An arginine near the start of the target chain offers a positive charge beside a patch of hydrophobic side chains. The target is a PemK/MazF family toxin from a bacterial type II toxin-antitoxin system, and the binder is a nanobody.

Target: MRRIVRGEVWIVDLGYQGKIRPCVVISQEPEDIDRDLRTVAPFTTQPRRSRFEVPLDVPALSREKSVVDAQNLMTTTSSKFLRKVGRLSGVQLDEVCAAARAWLEL

Starting binder: QVQLQESGGGLVQPGGSLRLSCAASGFTFSDYIMSWVRQAPGEGREWVSYISDTGDSKYYARSVKGRFTIARDNVKNTLYLLMDSLKSDDTAVYYCARYDIEYWDNPGFKHWGQGTQVTVSS

Predicted starting complex, target first:
Amino acid sequence: MRRIVRGEVWIVDLGYQGKIRPCVVISQEPEDIDRDLRTVAPFTTQPRRSRFEVPLDVPALSREKSVVDAQNLMTTTSSKFLRKVGRLSGVQLDEVCAAARAWLEL
Amino acid sequence: QVQLQESGGGLVQPGGSLRLSCAASGFTFSDYIMSWVRQAPGEGREWVSYISDTGDSKYYARSVKGRFTIARDNVKNTLYLLMDSLKSDDTAVYYCARYDIEYWDNPGFKHWGQGTQVTVSS
């Protein structure tokens, strides 16, 4: 099983209509009894200034600010993860997760 | 300088097989997601298959799944497409493409080869 760690940024195949997109992993690693799933938040190229969007500096993606859409959470299998491109700092990950928690009211 | 050179196309009868190759140079091949894309005459480009940087994950368009196999050799810096059970609808120019992340959060397949012609006719 390919190792995919919380806070990592991966290029992920988001399905039938989705394009290959950079995403940050926000879920923990599954154990053997768990399903082979990861929950991600995708980066967007069309930000709309939503309070659930998180601007981040991610040098592996862009020299300019990248925006994570923490409202558009997606869960998929490890087979959809195509390339690791980086990892968020603890502070950056906390910001993404806080936006996701706010969206979900958790 | 990024170079992608496809080969292995040709004329084949329906039900036949071909193996396409794409020789890569000018970059660290093993760092990149690679794809095959095809374009039939008078049509837009259609993606055929993706392969992860390590080769562990492979994806296919519905129209080719079960008939085509993507593979890579990261030692020889070569991408492959094994095509079986070819149909007339598979007639197209086949391109090798590299997935890039642009500076302004505009990722995509930005480097392409010149293509190799595949023609399936009786």

Structures and binding changes alike come from computer prediction, not laboratory measurement. Numbering runs sequentially along each chain rather than by an antibody scheme, and residues are the binder's unless marked as the target's. Each step is compared with the parent sequence, the best design so far.

## Step 1: Position 33

What verdict would you give p.Ile33Trp for binding the target?

Prediction: Unfavourable; binding goes down. In CDR1, Ile33 rests against target Ile11, Leu82 and Arg83. The variant cannot be placed reliably, perhaps because tryptophan is too bulky here. Isoleucine stays.

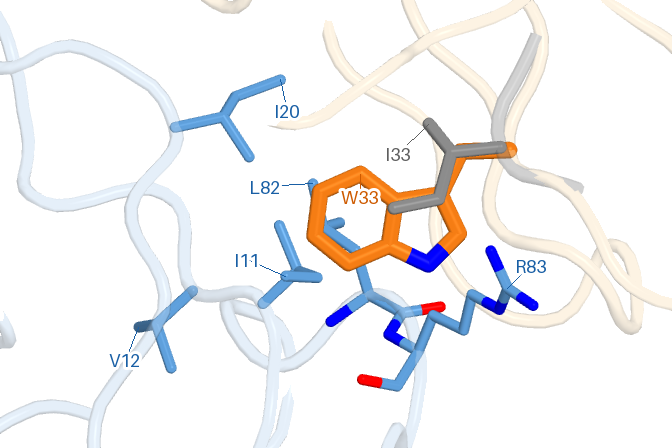
p.Ile33Trp is overlaid on the parent pose, with the old side chain gray, the new one orange, and target Ile11, Leu82 and Arg83 blue. These views use one predicted model apiece and draw its polar contacts as dashes; only those that persist from model to model count as bonds in the text.

## Step 2: Positions 99 and 101

Does p.Tyr99Phe with p.Ile101Val sacrifice binding strength?

Prediction: No, strength improves greatly. Both CDR3 positions keep their partners: target Ile11 and Ile20 for 99, and target Ile11, Leu61 and Val85 for 101. Trp104 now reaches target Arg21. Shedding a hydroxyl and a carbon may suit this hydrophobic patch, though neither substitution earns separate credit. Both enter the parent sequence.

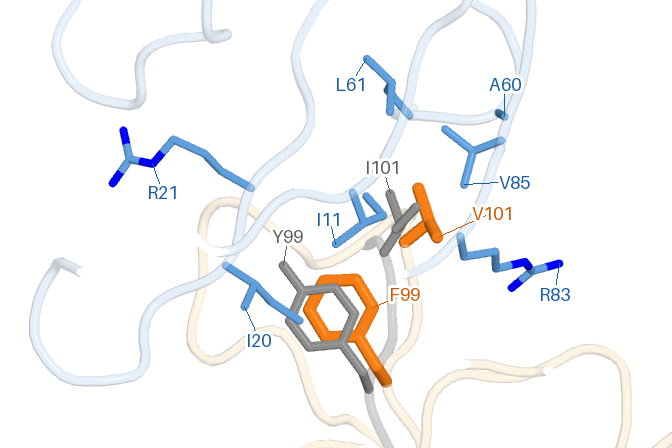
p.Tyr99Phe and p.Ile101Val appear with target Ile11, Ile20, Leu61 and Val85.

## Step 3: Position 105

Does the nanobody bind better with p.Asp105Thr?

Prediction: No, worse. Either CDR3 side chain touches target Thr45, and Tyr50 gains contact with target Leu82, so the contacts leave the decline unexplained. Aspartate stays.

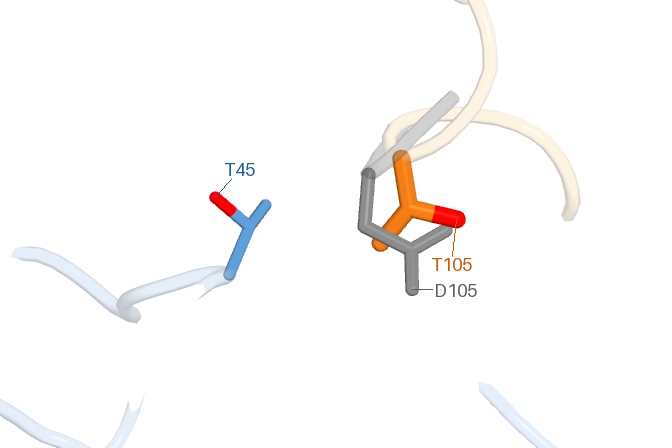
p.Asp105Thr appears with target Thr45.

## Step 4: Positions 54 and 59

With p.Thr54Ile and p.Tyr59His, would the binder hold on more firmly?

Prediction: Yes, much more firmly. In CDR2, Ile54 lies against target Arg2, which threonine only grazes. Tyr59 leans on target Asp13 and Lys80, whereas His59 hydrogen-bonds to that aspartate.

Elsewhere, Asp56 gains a salt bridge to target Arg2, Asp53 regains a backbone hydrogen bond to target Leu82, and Trp47 meets target Gln17. Better packing and polar pairing may both contribute. Both substitutions carry forward.

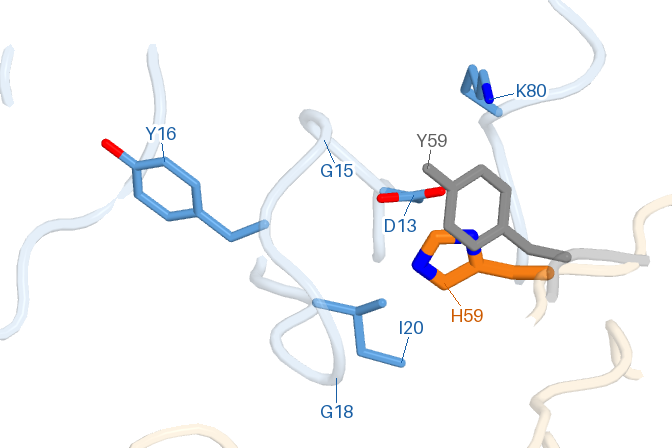
p.Tyr59His appears with target Asp13 and Lys80.

## Step 5: Position 106

What does p.Asn106Gln do to affinity?

Prediction: Raises it. Neither amide holds a lasting target contact from this CDR3 position, so the reason is unclear. Gln106 joins the parent sequence.

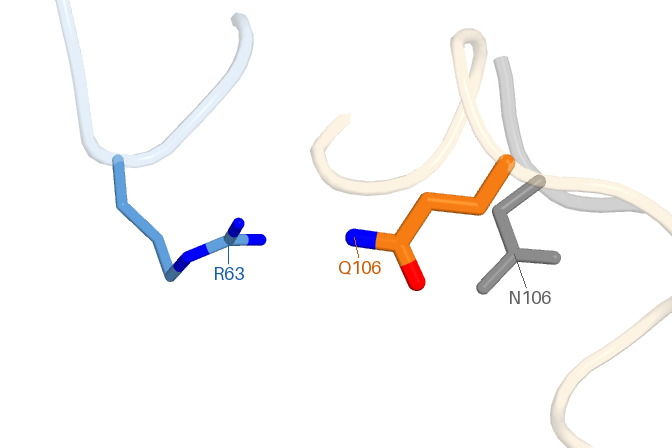
p.Asn106Gln appears with target Arg63.

## Step 6: Positions 101 and 105

Is p.Val101Arg with p.Asp105Ala worth synthesizing for tighter binding?

Prediction: No, it probably binds far worse. Val101 sits among target Ile11, Leu61 and Val85, while Asp105 only brushes target Thr45. No dependable complex emerges, possibly because a long, charged arginine fits the hydrophobic patch poorly, although alanine may contribute. Neither is kept.

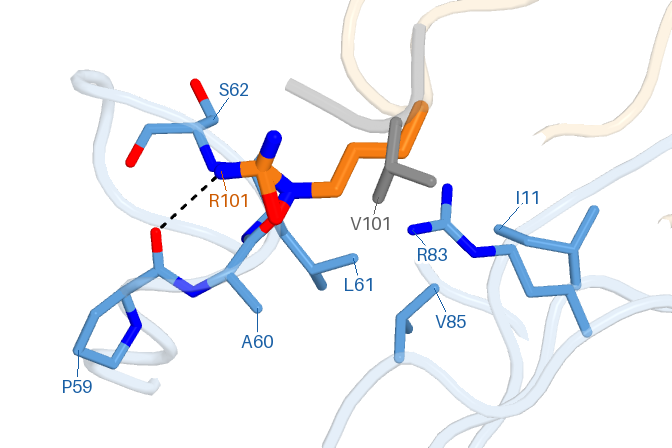
p.Val101Arg appears with target Ile11, Leu61 and Val85.

## Step 7: Positions 53 and 59

How would you judge p.Asp53Asn with p.His59Asp?

Prediction: Very unfavourable; binding falls sharply. Asp53 forms a salt bridge with target Arg2 and a backbone hydrogen bond with target Leu82; neutral Asn53 merely skims that leucine. Asp59 replaces a hydrogen bond to target Asp13 with a like charge, probably causing repulsion. Ile33, Ser52 and Ile54 also lose contacts. The parent sequence stands.

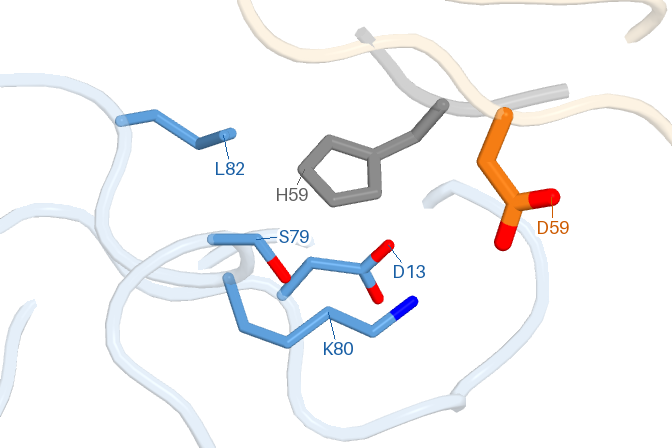
p.His59Asp appears with target Asp13, Ser79, Lys80 and Leu82.

## Step 8: Position 52

Does p.Ser52Asp sacrifice binding strength?

Prediction: Yes, a great deal. Like serine, Asp52 touches target Leu82. It also pairs with target Arg2, but Asp53 and Ile54 lose their hold on that arginine. The added acid seems to compete with a better arrangement, and a new salt bridge from Asp105 to target Lys65 does not compensate. Serine stays.

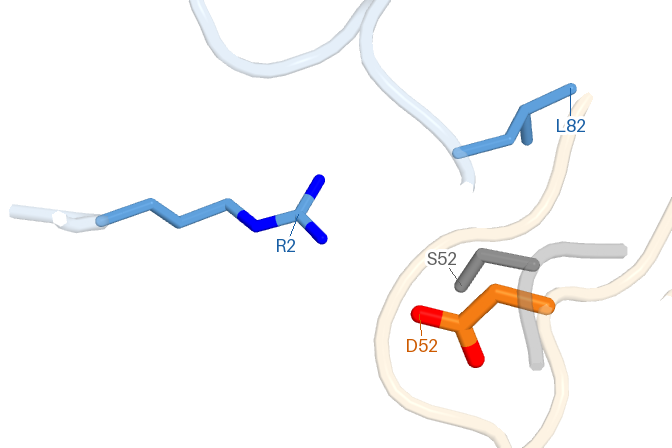
p.Ser52Asp appears with target Arg2 and Leu82.

## Step 9: Positions 99 and 101

Does the nanobody bind better with p.Phe99Tyr and p.Val101Glu?

Prediction: No, worse. Tyr99 keeps phenylalanine's partners. Glu101 loses valine's contact with target Leu61, while both it and Asp53 gain salt bridges to target Arg83. Burying polar groups in the hydrophobic patch may cost more than those bridges repay. Both substitutions are dropped.

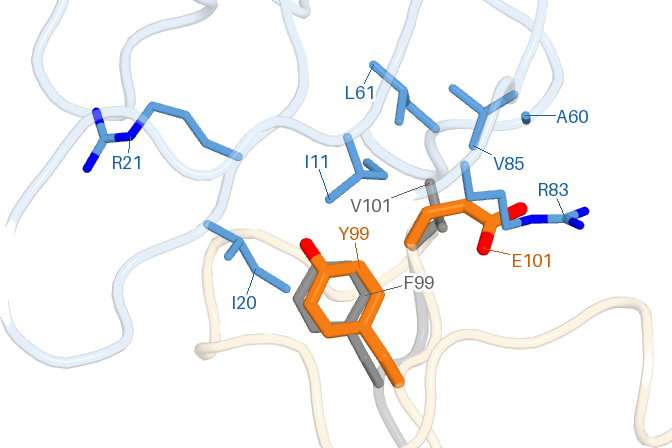
p.Phe99Tyr and p.Val101Glu appear with target Ile11, Leu61 and Arg83.

## Step 10: Positions 53 and 54

Would p.Asp53Tyr and p.Ile54Glu give a firmer hold?

Prediction: No, a much weaker one. Both parent residues engage target Arg2, and the variant finds no convincing placement. Tyrosine removes the charge at 53 and glutamate replaces a hydrophobic side chain at 54; either could be responsible. Neither is kept.

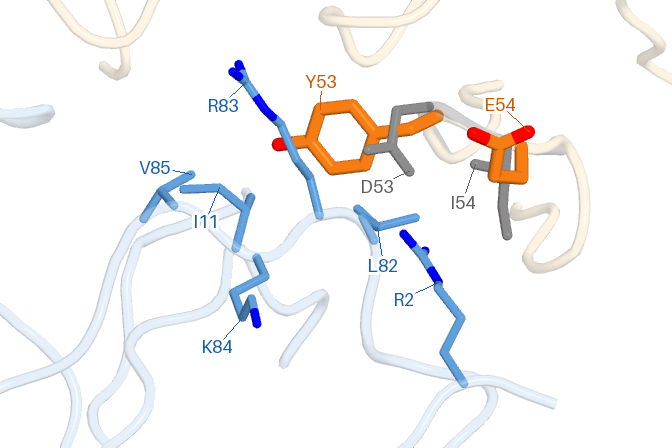
p.Asp53Tyr and p.Ile54Glu are overlaid on the parent pose with target Arg2, Leu82 and Arg83.

## Step 11: Position 57

What does p.Ser57Asp do to affinity?

Prediction: Reduces it greatly. Ser57 in CDR2 hydrogen-bonds to the backbone of target Ser79. Aspartate's charged side chain cannot donate a hydrogen bond, which may explain why the variant's placement becomes uncertain. Serine stays.

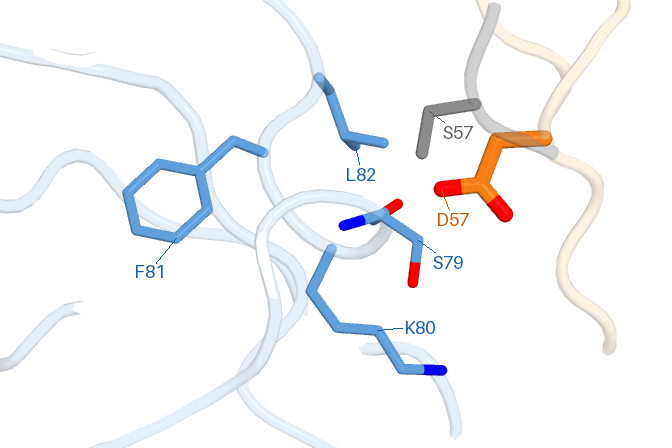
p.Ser57Asp appears with target Ser79 and Lys80.

## Step 12: Positions 52 and 53

Is p.Ser52Asp with p.Asp53Glu worth making for tighter binding?

Prediction: No, it probably binds far worse. Position 52 leaves target Leu82, and the longer Glu53 pairs with target Arg83 instead of Arg2. Ile54 and Asp56 lose target Arg2 too, suggesting that charge needs precise placement here. The parent sequence stands.

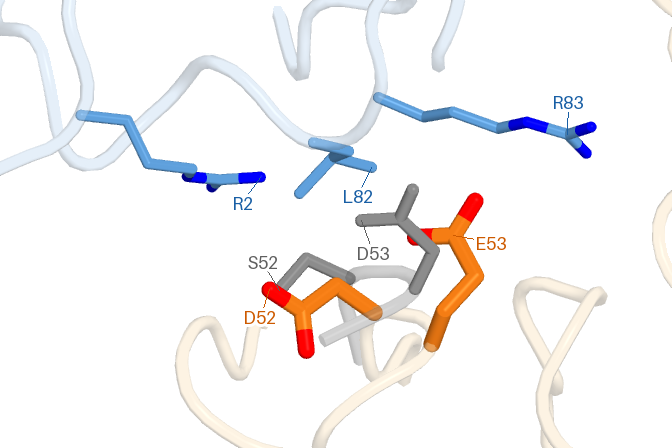
p.Ser52Asp and p.Asp53Glu appear with target Arg2, Leu82 and Arg83.

## Step 13: Positions 103 and 104

What is your verdict on p.Tyr103Gln with p.Trp104Ala?

Prediction: Very unfavourable; binding drops steeply. Position 103 makes little contact either way. Trp104, however, spreads across target Arg21, Pro22, Phe43, Thr44 and Thr45, whereas Ala104 touches target Leu61. Ile33 and Trp47 also lose contacts. Removing the broad ring is a plausible cause, though not an isolated one. Neither substitution is kept.

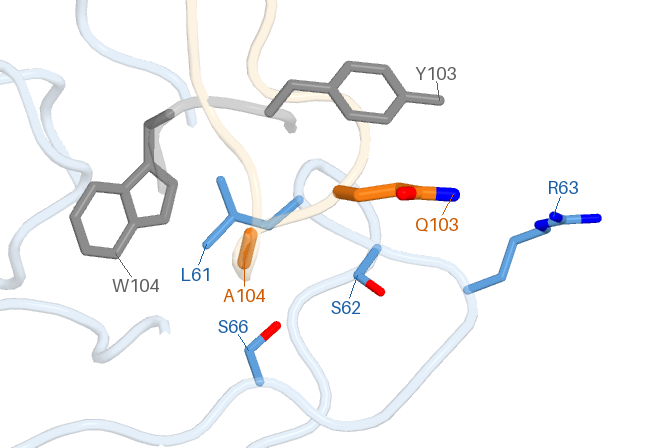
p.Tyr103Gln and p.Trp104Ala appear with target Leu61 and Ser62, the parent overlaid on the variant's pose.

## Step 14: Positions 52 and 102

Do p.Ser52Glu and p.Glu102Lys sacrifice binding strength?

Prediction: Yes, severely. Ser52 nestles against target Leu82, while Glu102 in CDR3 only skirts target Ala60, Leu61 and Ser62. The variant has no trustworthy placement. Another acid at 52 may unsettle CDR2, but the charge reversal at 102 could also matter. Both are dropped.

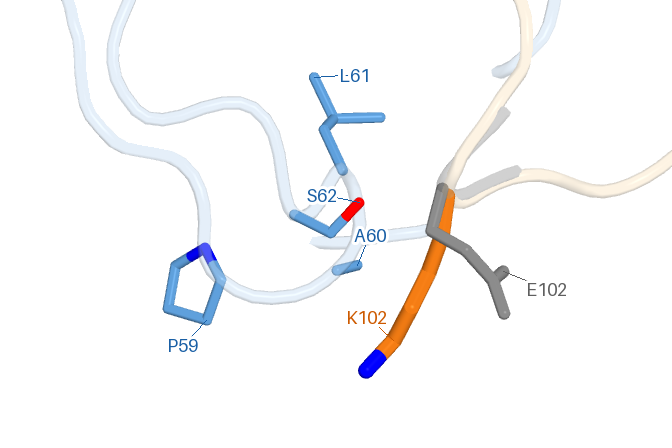
p.Glu102Lys appears with target Ala60, Leu61 and Ser62.

## Step 15: Positions 102 and 104

Does the nanobody bind better with p.Glu102Phe and p.Trp104Ile?

Prediction: No, far worse. No reliable complex emerges. Isoleucine probably cannot cover tryptophan's footprint around target Pro22 and Phe43, and phenylalanine may crowd the loop that Glu102 only brushes. The parent sequence stands.

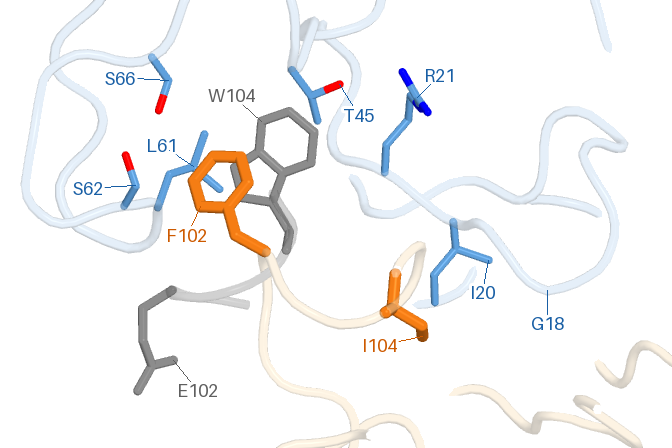
p.Glu102Phe and p.Trp104Ile are overlaid on the parent pose with target Arg21, Thr45 and Leu61.

## Step 16: Positions 102 and 104

With p.Glu102Leu and p.Trp104Tyr, would the binder hold on more firmly?

Prediction: No, much less firmly. Both new residues touch target Leu61 and hydrogen-bond with target Lys65, which also pairs with Asp105. Yet position 104 loses target Phe43 and Thr44, and Val101 loses target Val85. CDR3 seems to settle into a poorer fit. Neither substitution is kept.

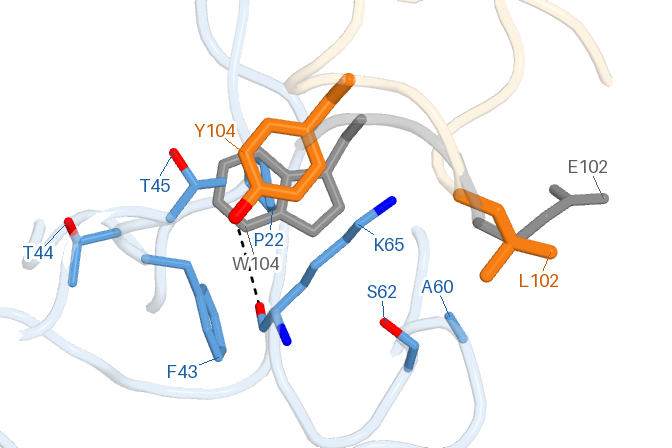
p.Glu102Leu and p.Trp104Tyr appear with target Pro22, Phe43, Thr45 and Lys65.

## The resulting design

The best design, from step 5, carries p.Thr54Ile, p.Tyr59His, p.Tyr99Phe, p.Ile101Val and p.Asn106Gln. It is predicted to bind far better than the starting binder, with a confidently modelled interface.

Final binder: QVQLQESGGGLVQPGGSLRLSCAASGFTFSDYIMSWVRQAPGEGREWVSYISDIGDSKHYARSVKGRFTIARDNVKNTLYLLMDSLKSDDTAVYYCARFDVEYWDQPGFKHWGQGTQVTVSS

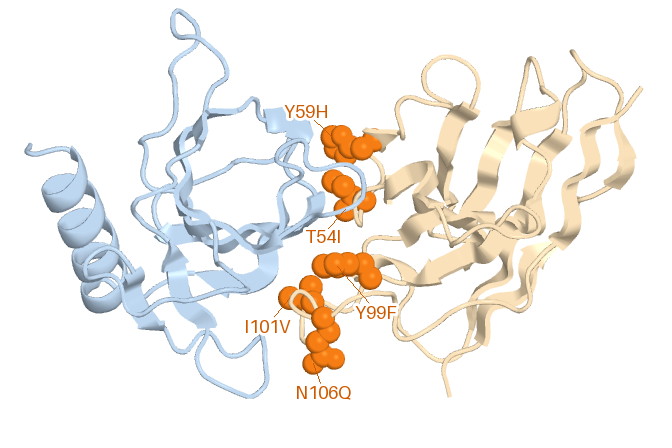
The whole complex shows the target in pale blue, the binder in pale orange and the substituted side chains as orange spheres.

## What this target wants

Around target Arg2, the predictions favour aspartates at 53 and 56 with a hydrophobic Ile54. Nearby, they favour small serines at 52 and 57, and a hydrogen-bonding His59 facing target Asp13. The patch around target Ile11 suits nonpolar Ile33, Phe99 and Val101, while the surface around target Pro22 and Phe43 suits the broad ring of Trp104. Gln106 is favoured without an evident contact.

Many of these preferences rest on paired substitutions, so they remain inferences. The predictions argue against a bulky ring at 33, acids at 52, 57 or 59, charge at 101, threonine at 105, and replacing Asp53 or Trp104. They also discourage gaining a salt bridge at the expense of existing packing.